# Recognition of Caldivirga Gar1 by an antibody Fv

The binder covered a surface of the H/ACA RNA-protein complex component Gar1 from Caldivirga that comprised the N-terminal loop and strand of the sequence shown, a neighbouring loop and strand, and an acidic stretch of helix.

Target sequence: MEVYVPLRRIGVILHVAKDGLMVARVNSSKADRLVGLVTMDYSMRRIGVIKDIIGPVNAPYALIKPIKGLNATDYVGKQAYVRDIDYDKVMRR

Starting design: VH: QVQLVQSGAEVKKPGASVKVSCKASGYTFTDYPLNWMRQAPGQGLEWMGWIFPEDGETKYADKFQGRVTFTLDTSISTAYMELSRLRSDDTAVYYCARNDEDRVWIILYWGQGTLVTVSS VL: DVVMTQSPLSLPVTLGQPASISCRSSQSERLKIFARYLHWYLQKPGQSPQLLIYKVSNRFSGVPDRFSGSGSGTDFTLKISRVEAEDVGVYYCMQYVQLSYTFGQGTKLEIK

The predicted pose of the binder on its target:
Amino acid sequence: MEVYVPLRRIGVILHVAKDGLMVARVNSSKADRLVGLVTMDYSMRRIGVIKDIIGPVNAPYALIKPIKGLNATDYVGKQAYVRDIDYDKVMRR
Amino acid sequence: QVQLVQSGAEVKKPGASVKVSCKASGYTFTDYPLNWMRQAPGQGLEWMGWIFPEDGETKYADKFQGRVTFTLDTSISTAYMELSRLRSDDTAVYYCARNDEDRVWIILYWGQGTLVTVSS
Amino acid sequence: DVVMTQSPLSLPVTLGQPASISCRSSQSERLKIFARYLHWYLQKPGQSPQLLIYKVSNRFSGVPDRFSGSGSGTDFTLKISRVEAEDVGVYYCMQYVQLSYTFGQGTKLEIK
Repeated sequence: MEVYVPLRRIGVILHVAKDGLMVARVNSSKADRLVGLVTMDYSMRRIGVIKDIIGPVNAPYALIKPIKGLNATDYVGKQAYVRDIDYDKVMRR
Repeated sequence: QVQLVQSGAEVKKPGASVKVSCKASGYTFTDYPLNWMRQAPGQGLEWMGWIFPEDGETKYADKFQGRVTFTLDTSISTAYMELSRLRSDDTAVYYCARNDEDRVWIILYWGQGTLVTVSS
Repeated sequence: DVVMTQSPLSLPVTLGQPASISCRSSQSERLKIFARYLHWYLQKPGQSPQLLIYKVSNRFSGVPDRFSGSGSGTDFTLKISRVEAEDVGVYYCMQYVQLSYTFGQGTKLEIK
């Protein structure tokens, strides 16, 4: 039996940039620690990986590289998640 | 503001069914699961299961499997819990509740509760 | 299924004195990664439950700092450093495990 670990929301996907990255608003002052985390939709399907954090400290955005074959524009307006255990590991540092 | 407003109290006879409604407002109904709990008089809380409005997926606690059904009417942002073959020990306050936005495993927003009385 | 066992079930306390409530999970070793998803709720008389503590020790927004949670593995504790009249009600631990939730039996706190 696969063990399900709870998801932690990181923010809403606002749009897809010209380079194909999904742009998500995140609400953490430590958002830079999220770089490298695998992102998922609410059904625990992998959607991408956080490549970078941009913008001001009080209004950060995550740049998410979609997985191969994902239609990124279908995710505009949807929430992006990471595994809670992965979130905890990076936020503890 | 997230609100969950439940239907009014019900009185039922043993063997009947009851259907409790939970109308959601203040958020996108399809984004979050809804849980159902109950509390018999003078007793503790029991989790009955959840429904995810986006795809209609359900999970029922083993105790209620086969007797409880969760349904939705997404056009009016409303969830329903139907409990069949009622017994007197099904007398309880029934709650719907939604999870937190950020920590999705946390049950955070509760309806006001619906008293269901089962008596002969 | 996981069973959550609370102790005591009834807790009369003098105003201003500390209170302590314990919760034990029957969770198996295979599922111990869910141990941290242990939460505490308070149900005040005539009200719906409200969240106090999530993930063992994190106070929810607006919860006074006289409430604290601790524990690990299968054993968890909620403490109130100085009980106030507004703390009356039933306290529940609840654990999330694999898309399911289990409540403890509840601990009724009363002022004696």

Binder residues carry the prefix H: (heavy chain) or L: (light chain) and are numbered sequentially along each chain; unprefixed residues belong to Gar1. All structures and outcomes here were computed predictions, untested by experiment.

1. H:D102G likely made binding far looser than in the starting design. This CDR-H3 aspartate had held R9 through a salt bridge and a backbone-to-backbone hydrogen bond. The mutant could not be placed reliably, but glycine, lacking a side chain, may have left the loop too flexible.

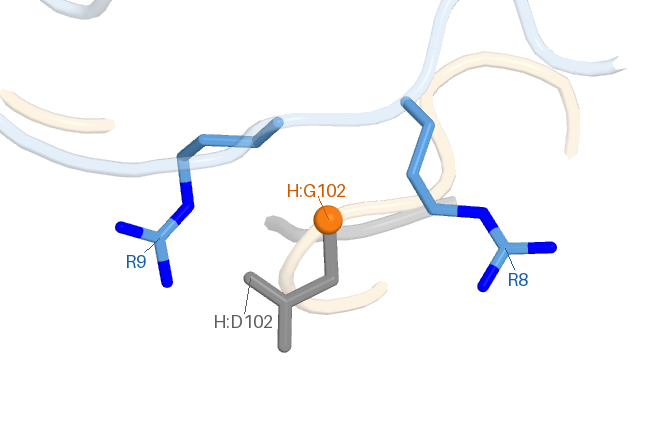
H:D102G is shown with the old side chain in gray, the new residue in orange, and target R8 and R9 in blue. In every panel, a dashed line is a polar contact in that particular model; the description keeps to bonds found in a majority of the models.

2. Relative to the starting design, H:D102W gave a predicted equivalent binder and was not kept. Tryptophan retained the backbone bond and lay against R9, I10 and N27, while H:E101 took over the salt bridge to R9. These gains plausibly offset the missing charge.

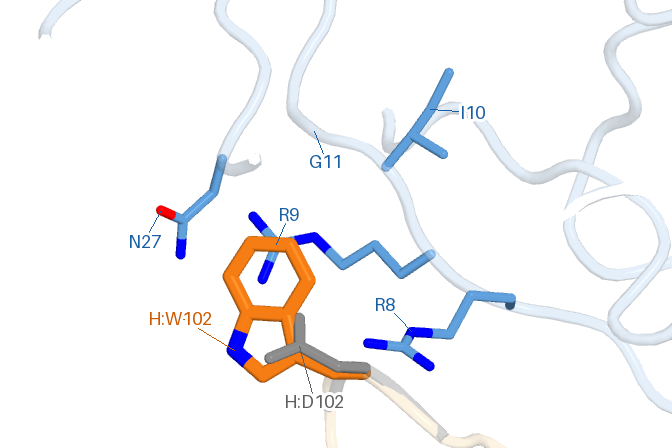
H:D102W is shown with target R9, I10 and N27.

3. L:Y37N was predicted to weaken binding greatly. The CDR-L1 tyrosine had rested against P6 and D84 and hydrogen-bonded to D84. No dependable pose emerged; asparagine was probably too short to do the same.

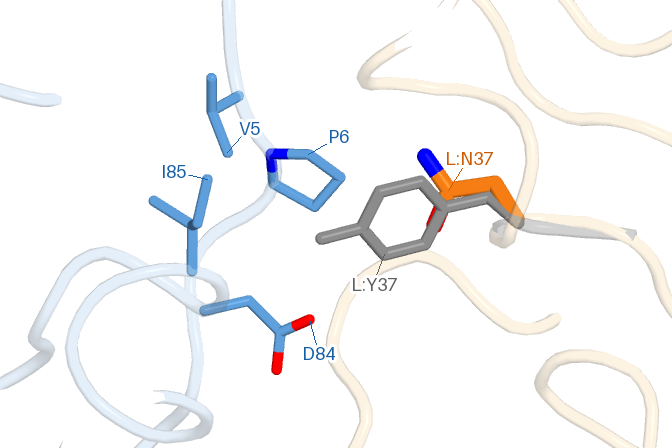
L:Y37N is laid onto the earlier pose beside target P6 and D84.

4. Given L:Y96D, the mutant was expected to fall short of the starting design. The CDR-L3 ring had covered P6, and the new arrangement was uncertain. Aromatic faces pair well with proline, so a small carboxylate was presumably a poor substitute.

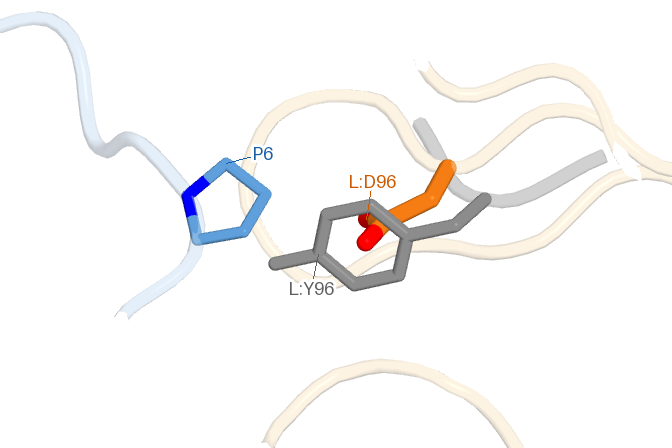
L:Y96D is shown with target P6.

5. H:D102Y + H:V104L likely loosened binding. The aspartate had held R9, while the valine had paired backbones with L7 and touched L7 and Y81. The mutant's contacts were unresolved, and neither mutation could be blamed alone.

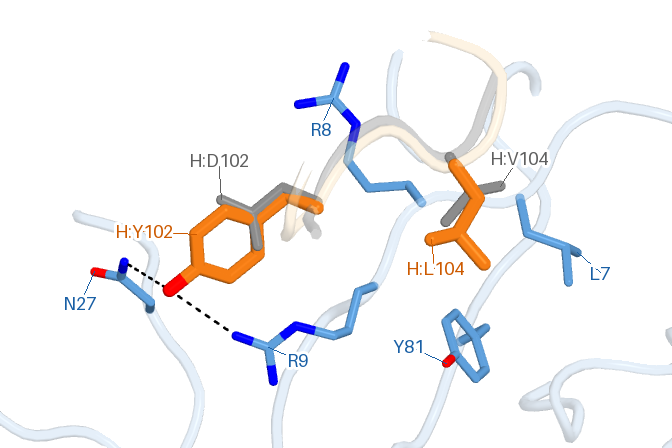
H:D102Y + H:V104L is shown with target L7, R9 and Y81.

6. Relative to the starting design, L:Y37M was modelled as a far poorer binder, without a trustworthy pose. Methionine offered length but neither a ring for P6 nor a hydroxyl for D84, suggesting that nonpolar bulk was insufficient.

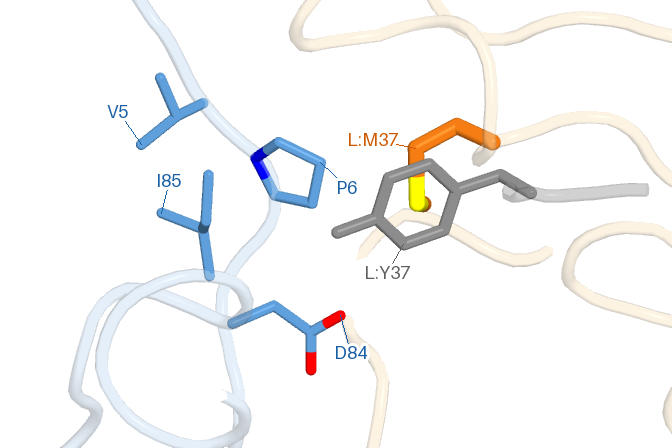
L:Y37M is shown with target P6 and D84.

7. H:V104D was predicted to weaken binding sharply. No reliable structure resulted, but burying a charge where valine had met L7 and Y81 would probably have been costly.

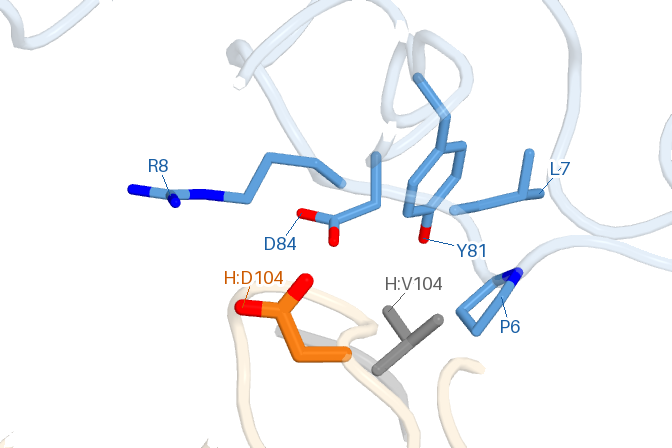
H:V104D is laid onto the earlier pose beside target L7, Y81 and D84.

8. Given H:E101D, the mutant was expected to equal the starting design and was set aside. Both acids made a backbone hydrogen bond to R9, which may explain why side-chain length mattered little.

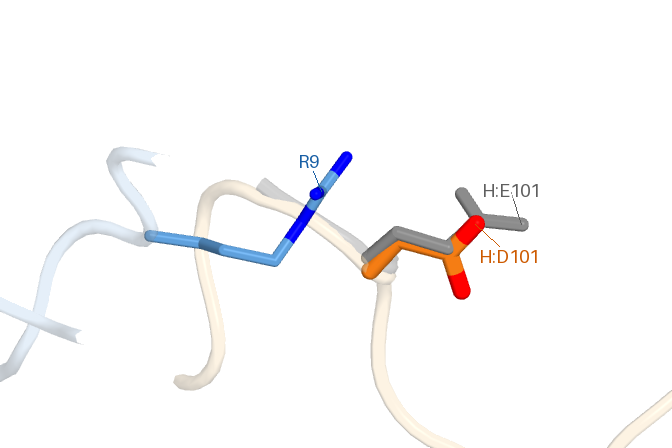
H:E101D is shown with target R9.

9. H:F52V likely left binding on par with the start and was not retained. Valine in CDR-H2 still met Y42, as phenylalanine had. New contacts, H:W50 with Y42, H:Y32 with R9 and H:D31 with Q79, may have compensated for its smaller surface.

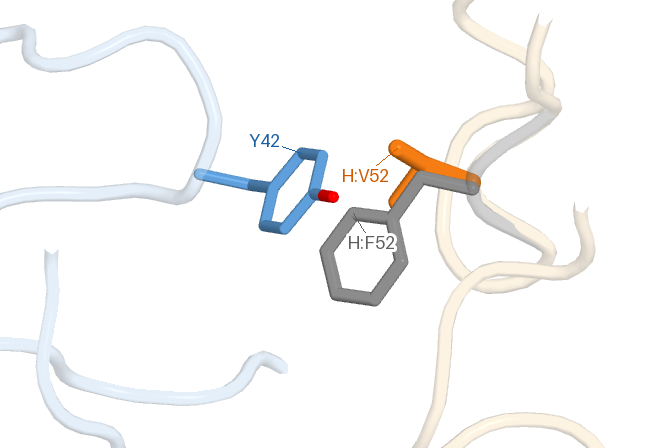
H:F52V is shown with target Y42, the old binder laid onto the new pose.

10. Relative to the start, H:D55N gave a predicted better binder and became the best design so far. The CDR-H2 aspartate had made no steady contact, and asparagine only grazed S43, so local contacts did not explain the gain. Elsewhere, L:Y96 acquired a hydrogen bond to the Y4 backbone and L:L99 settled against Y4.

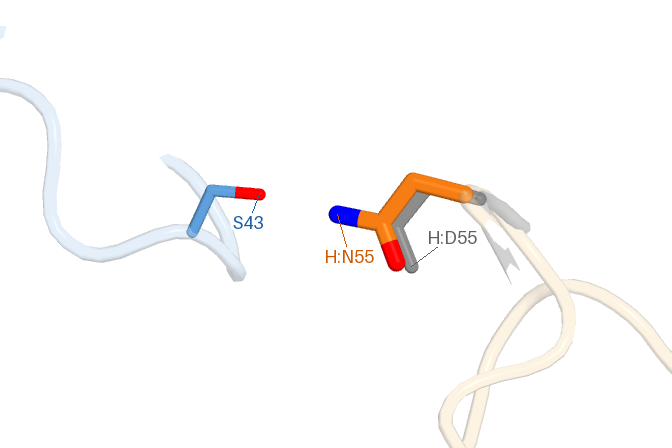
H:D55N is shown with target S43.

11. H:F52N, added to the H:D55N design, was predicted to leave binding about unchanged and was not kept. Asparagine merely brushed Y42, and the H:D102 salt bridge disappeared, but H:D31 engaged Q79 and H:Y32 met R9. The phenyl ring again seemed replaceable.

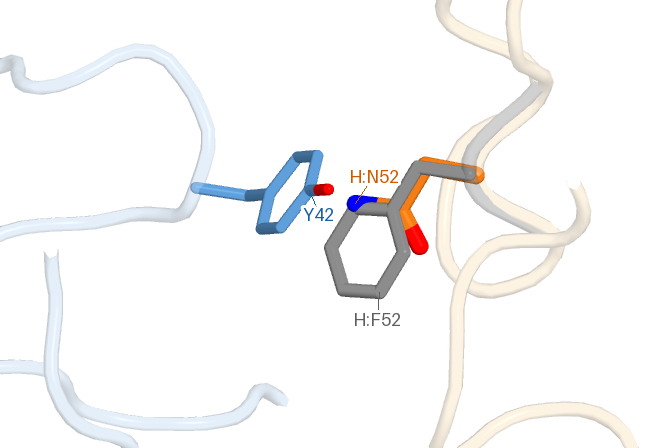
H:F52N is shown with target Y42, the old binder laid onto the new pose.

12. Given H:D102V + L:Y96E, the mutant was expected to fall short of the best design so far. Valine kept the backbone bond to R9, whose salt bridge passed to H:E101. Glutamate scarcely reached P6 and lost tyrosine's bond to Y4. This echoed L:Y96D, although the two mutations were not separated.

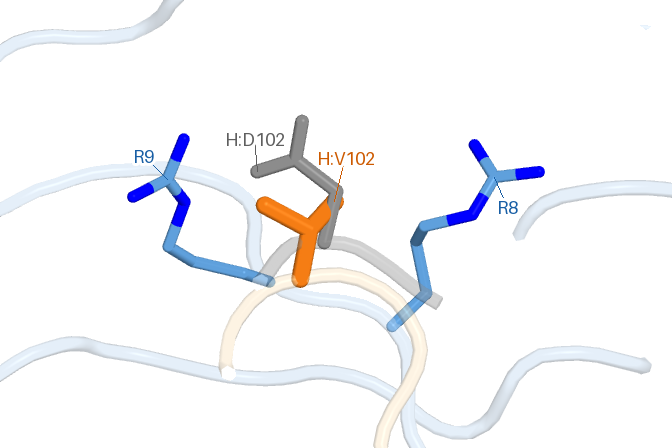
H:D102V is shown with target R8 and R9.

13. H:W105R likely made binding looser. Tryptophan had spanned P6 and D84; arginine kept only P6 and formed no salt bridge with D84. H:V104 also lost its packing against L7 and Y42, suggesting that the broad indole had helped seat CDR-H3.

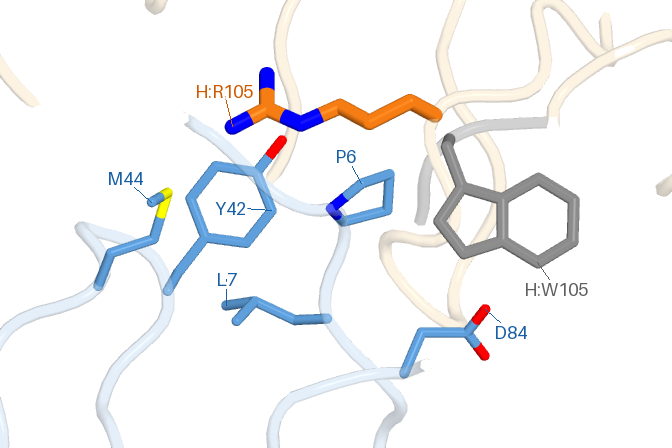
H:W105R is shown with target P6, L7, Y42 and D84.

14. Relative to the best design so far, H:V104I + L:R36F was modelled as an equivalent binder and was not adopted. Isoleucine stayed against L7 and Y42 but lost Y81 and the backbone bond to L7. Neither residue at L:36 steadily touched Gar1. The pose shifted, and gains at Q79 and R9 perhaps balanced losses at Y4 and P6.

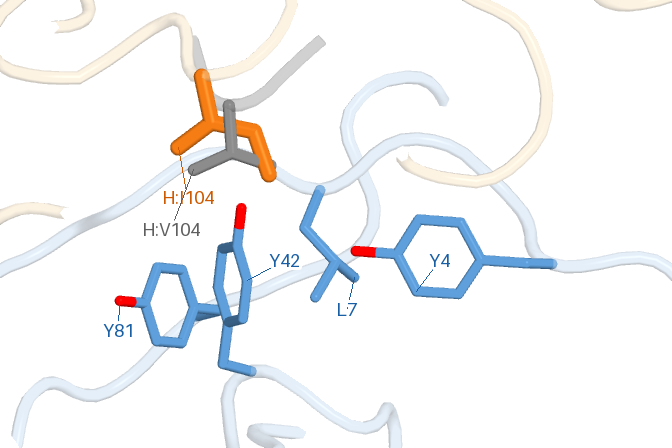
H:V104I is shown with target L7, Y42 and Y81.

15. H:F52Y + L:Q98N was predicted to strengthen binding, and both mutations were carried forward with H:D55N. Tyrosine remained against Y42 and added a hydrogen bond to Y81. In CDR-L3, asparagine preserved glutamine's contacts with V3 and the E2 backbone, and exchanged packing against Y4 for a bond to its backbone. The hydrogen bonds from H:V104 to L7 and L:Y96 to Y4 were lost. Either mutation, or both, could have supplied the gain.

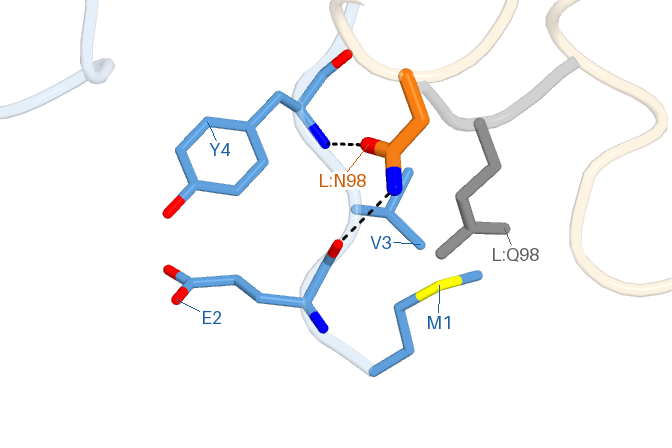
L:Q98N is shown with target E2, V3 and Y4.

16. Given L:Y37I, the mutant was expected to fall far short of the best design so far, and its placement was uncertain. Like asparagine and methionine, isoleucine presumably could not reproduce tyrosine's combination of covering P6 and bonding to D84.

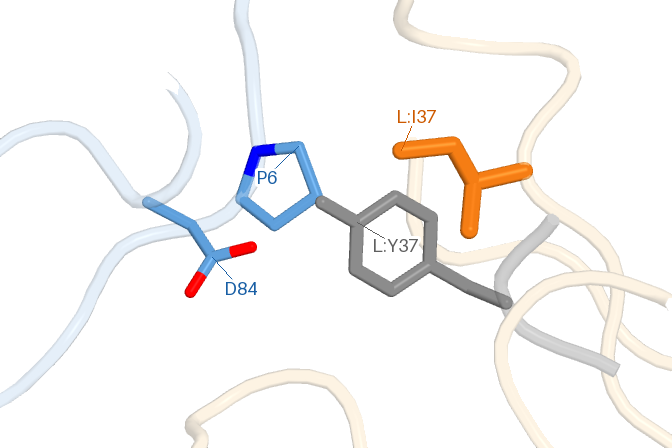
L:Y37I is shown with target P6 and D84.

17. H:V104P likely tightened binding and was carried forward. Proline retained valine's contacts with L7 and Y42 but not Y81, so no new contact at this position explained the result. Its ring may have stiffened CDR-H3, and its missing amide hydrogen may have cost little because the backbone bond to L7 had already gone.

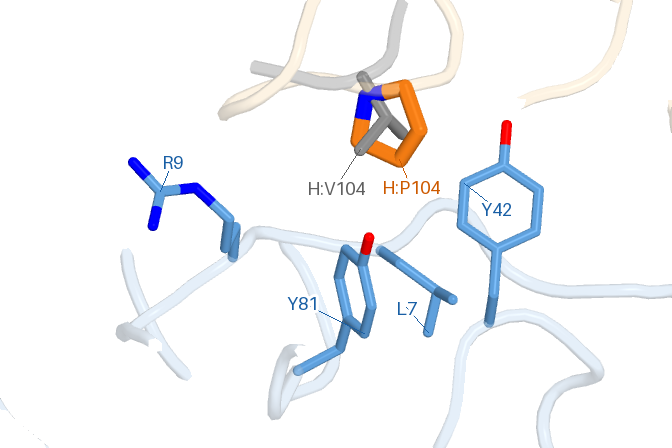
H:V104P is shown with target L7, Y42 and Y81.

18. Relative to the best design so far, H:E101D + L:R30S gave a predicted equivalent binder and was not kept. Glutamate had by then only skimmed R9 and Y81; aspartate restored a backbone hydrogen bond to R9 without evident benefit. Neither residue at L:30 made lasting contact.

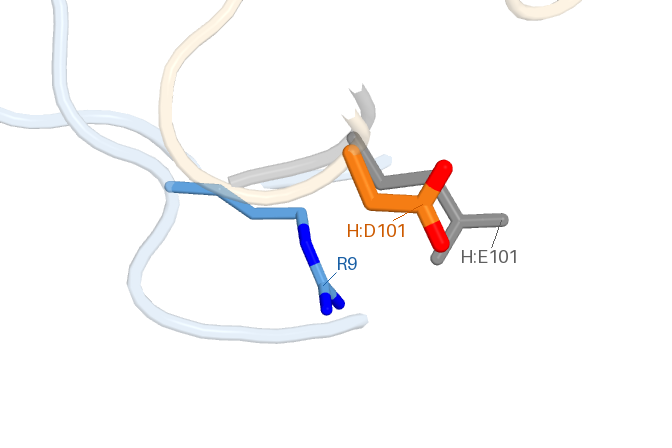
H:E101D is shown with target R9.

The best design overall carried H:F52Y + H:D55N + H:V104P + L:Q98N. It was predicted to bind far better than the start, with a confidently modelled interface.

Final design: VH: QVQLVQSGAEVKKPGASVKVSCKASGYTFTDYPLNWMRQAPGQGLEWMGWIYPENGETKYADKFQGRVTFTLDTSISTAYMELSRLRSDDTAVYYCARNDEDRPWIILYWGQGTLVTVSS VL: DVVMTQSPLSLPVTLGQPASISCRSSQSERLKIFARYLHWYLQKPGQSPQLLIYKVSNRFSGVPDRFSGSGSGTDFTLKISRVEAEDVGVYYCMQYVNLSYTFGQGTKLEIK

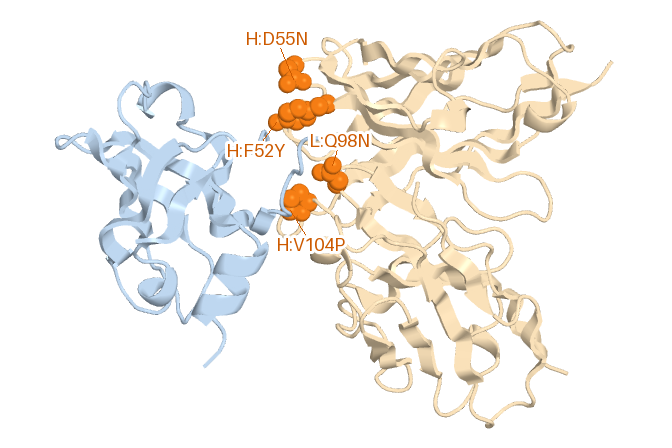
The final complex is shown with Gar1 in pale blue, the binder in pale orange, and the side chains that differ from the start as orange spheres.

The predictions favored aromatic side chains around P6 and D84: tyrosine at L:37 above all, tryptophan at H:105 and tyrosine at L:96. L:F34 against V3 and P6, and L:K55 paired with D84 and D88, completed this patch but were never varied. At H:102, they favored a backbone bond to R9 supported by aspartate's charge or tryptophan's packing. At H:104, they favored a compact nonpolar residue against L7 and Y42, with proline best in the setting tested.

Asparagine was preferred to aspartate at H:55, and H:Y52 with L:N98 was favored as a pair, although H:52 tolerated smaller residues and H:101 either acid. The changes to avoid, by these predictions, were replacing L:Y37, putting acids at H:104 or L:96, and introducing glycine at H:102 or arginine at H:105.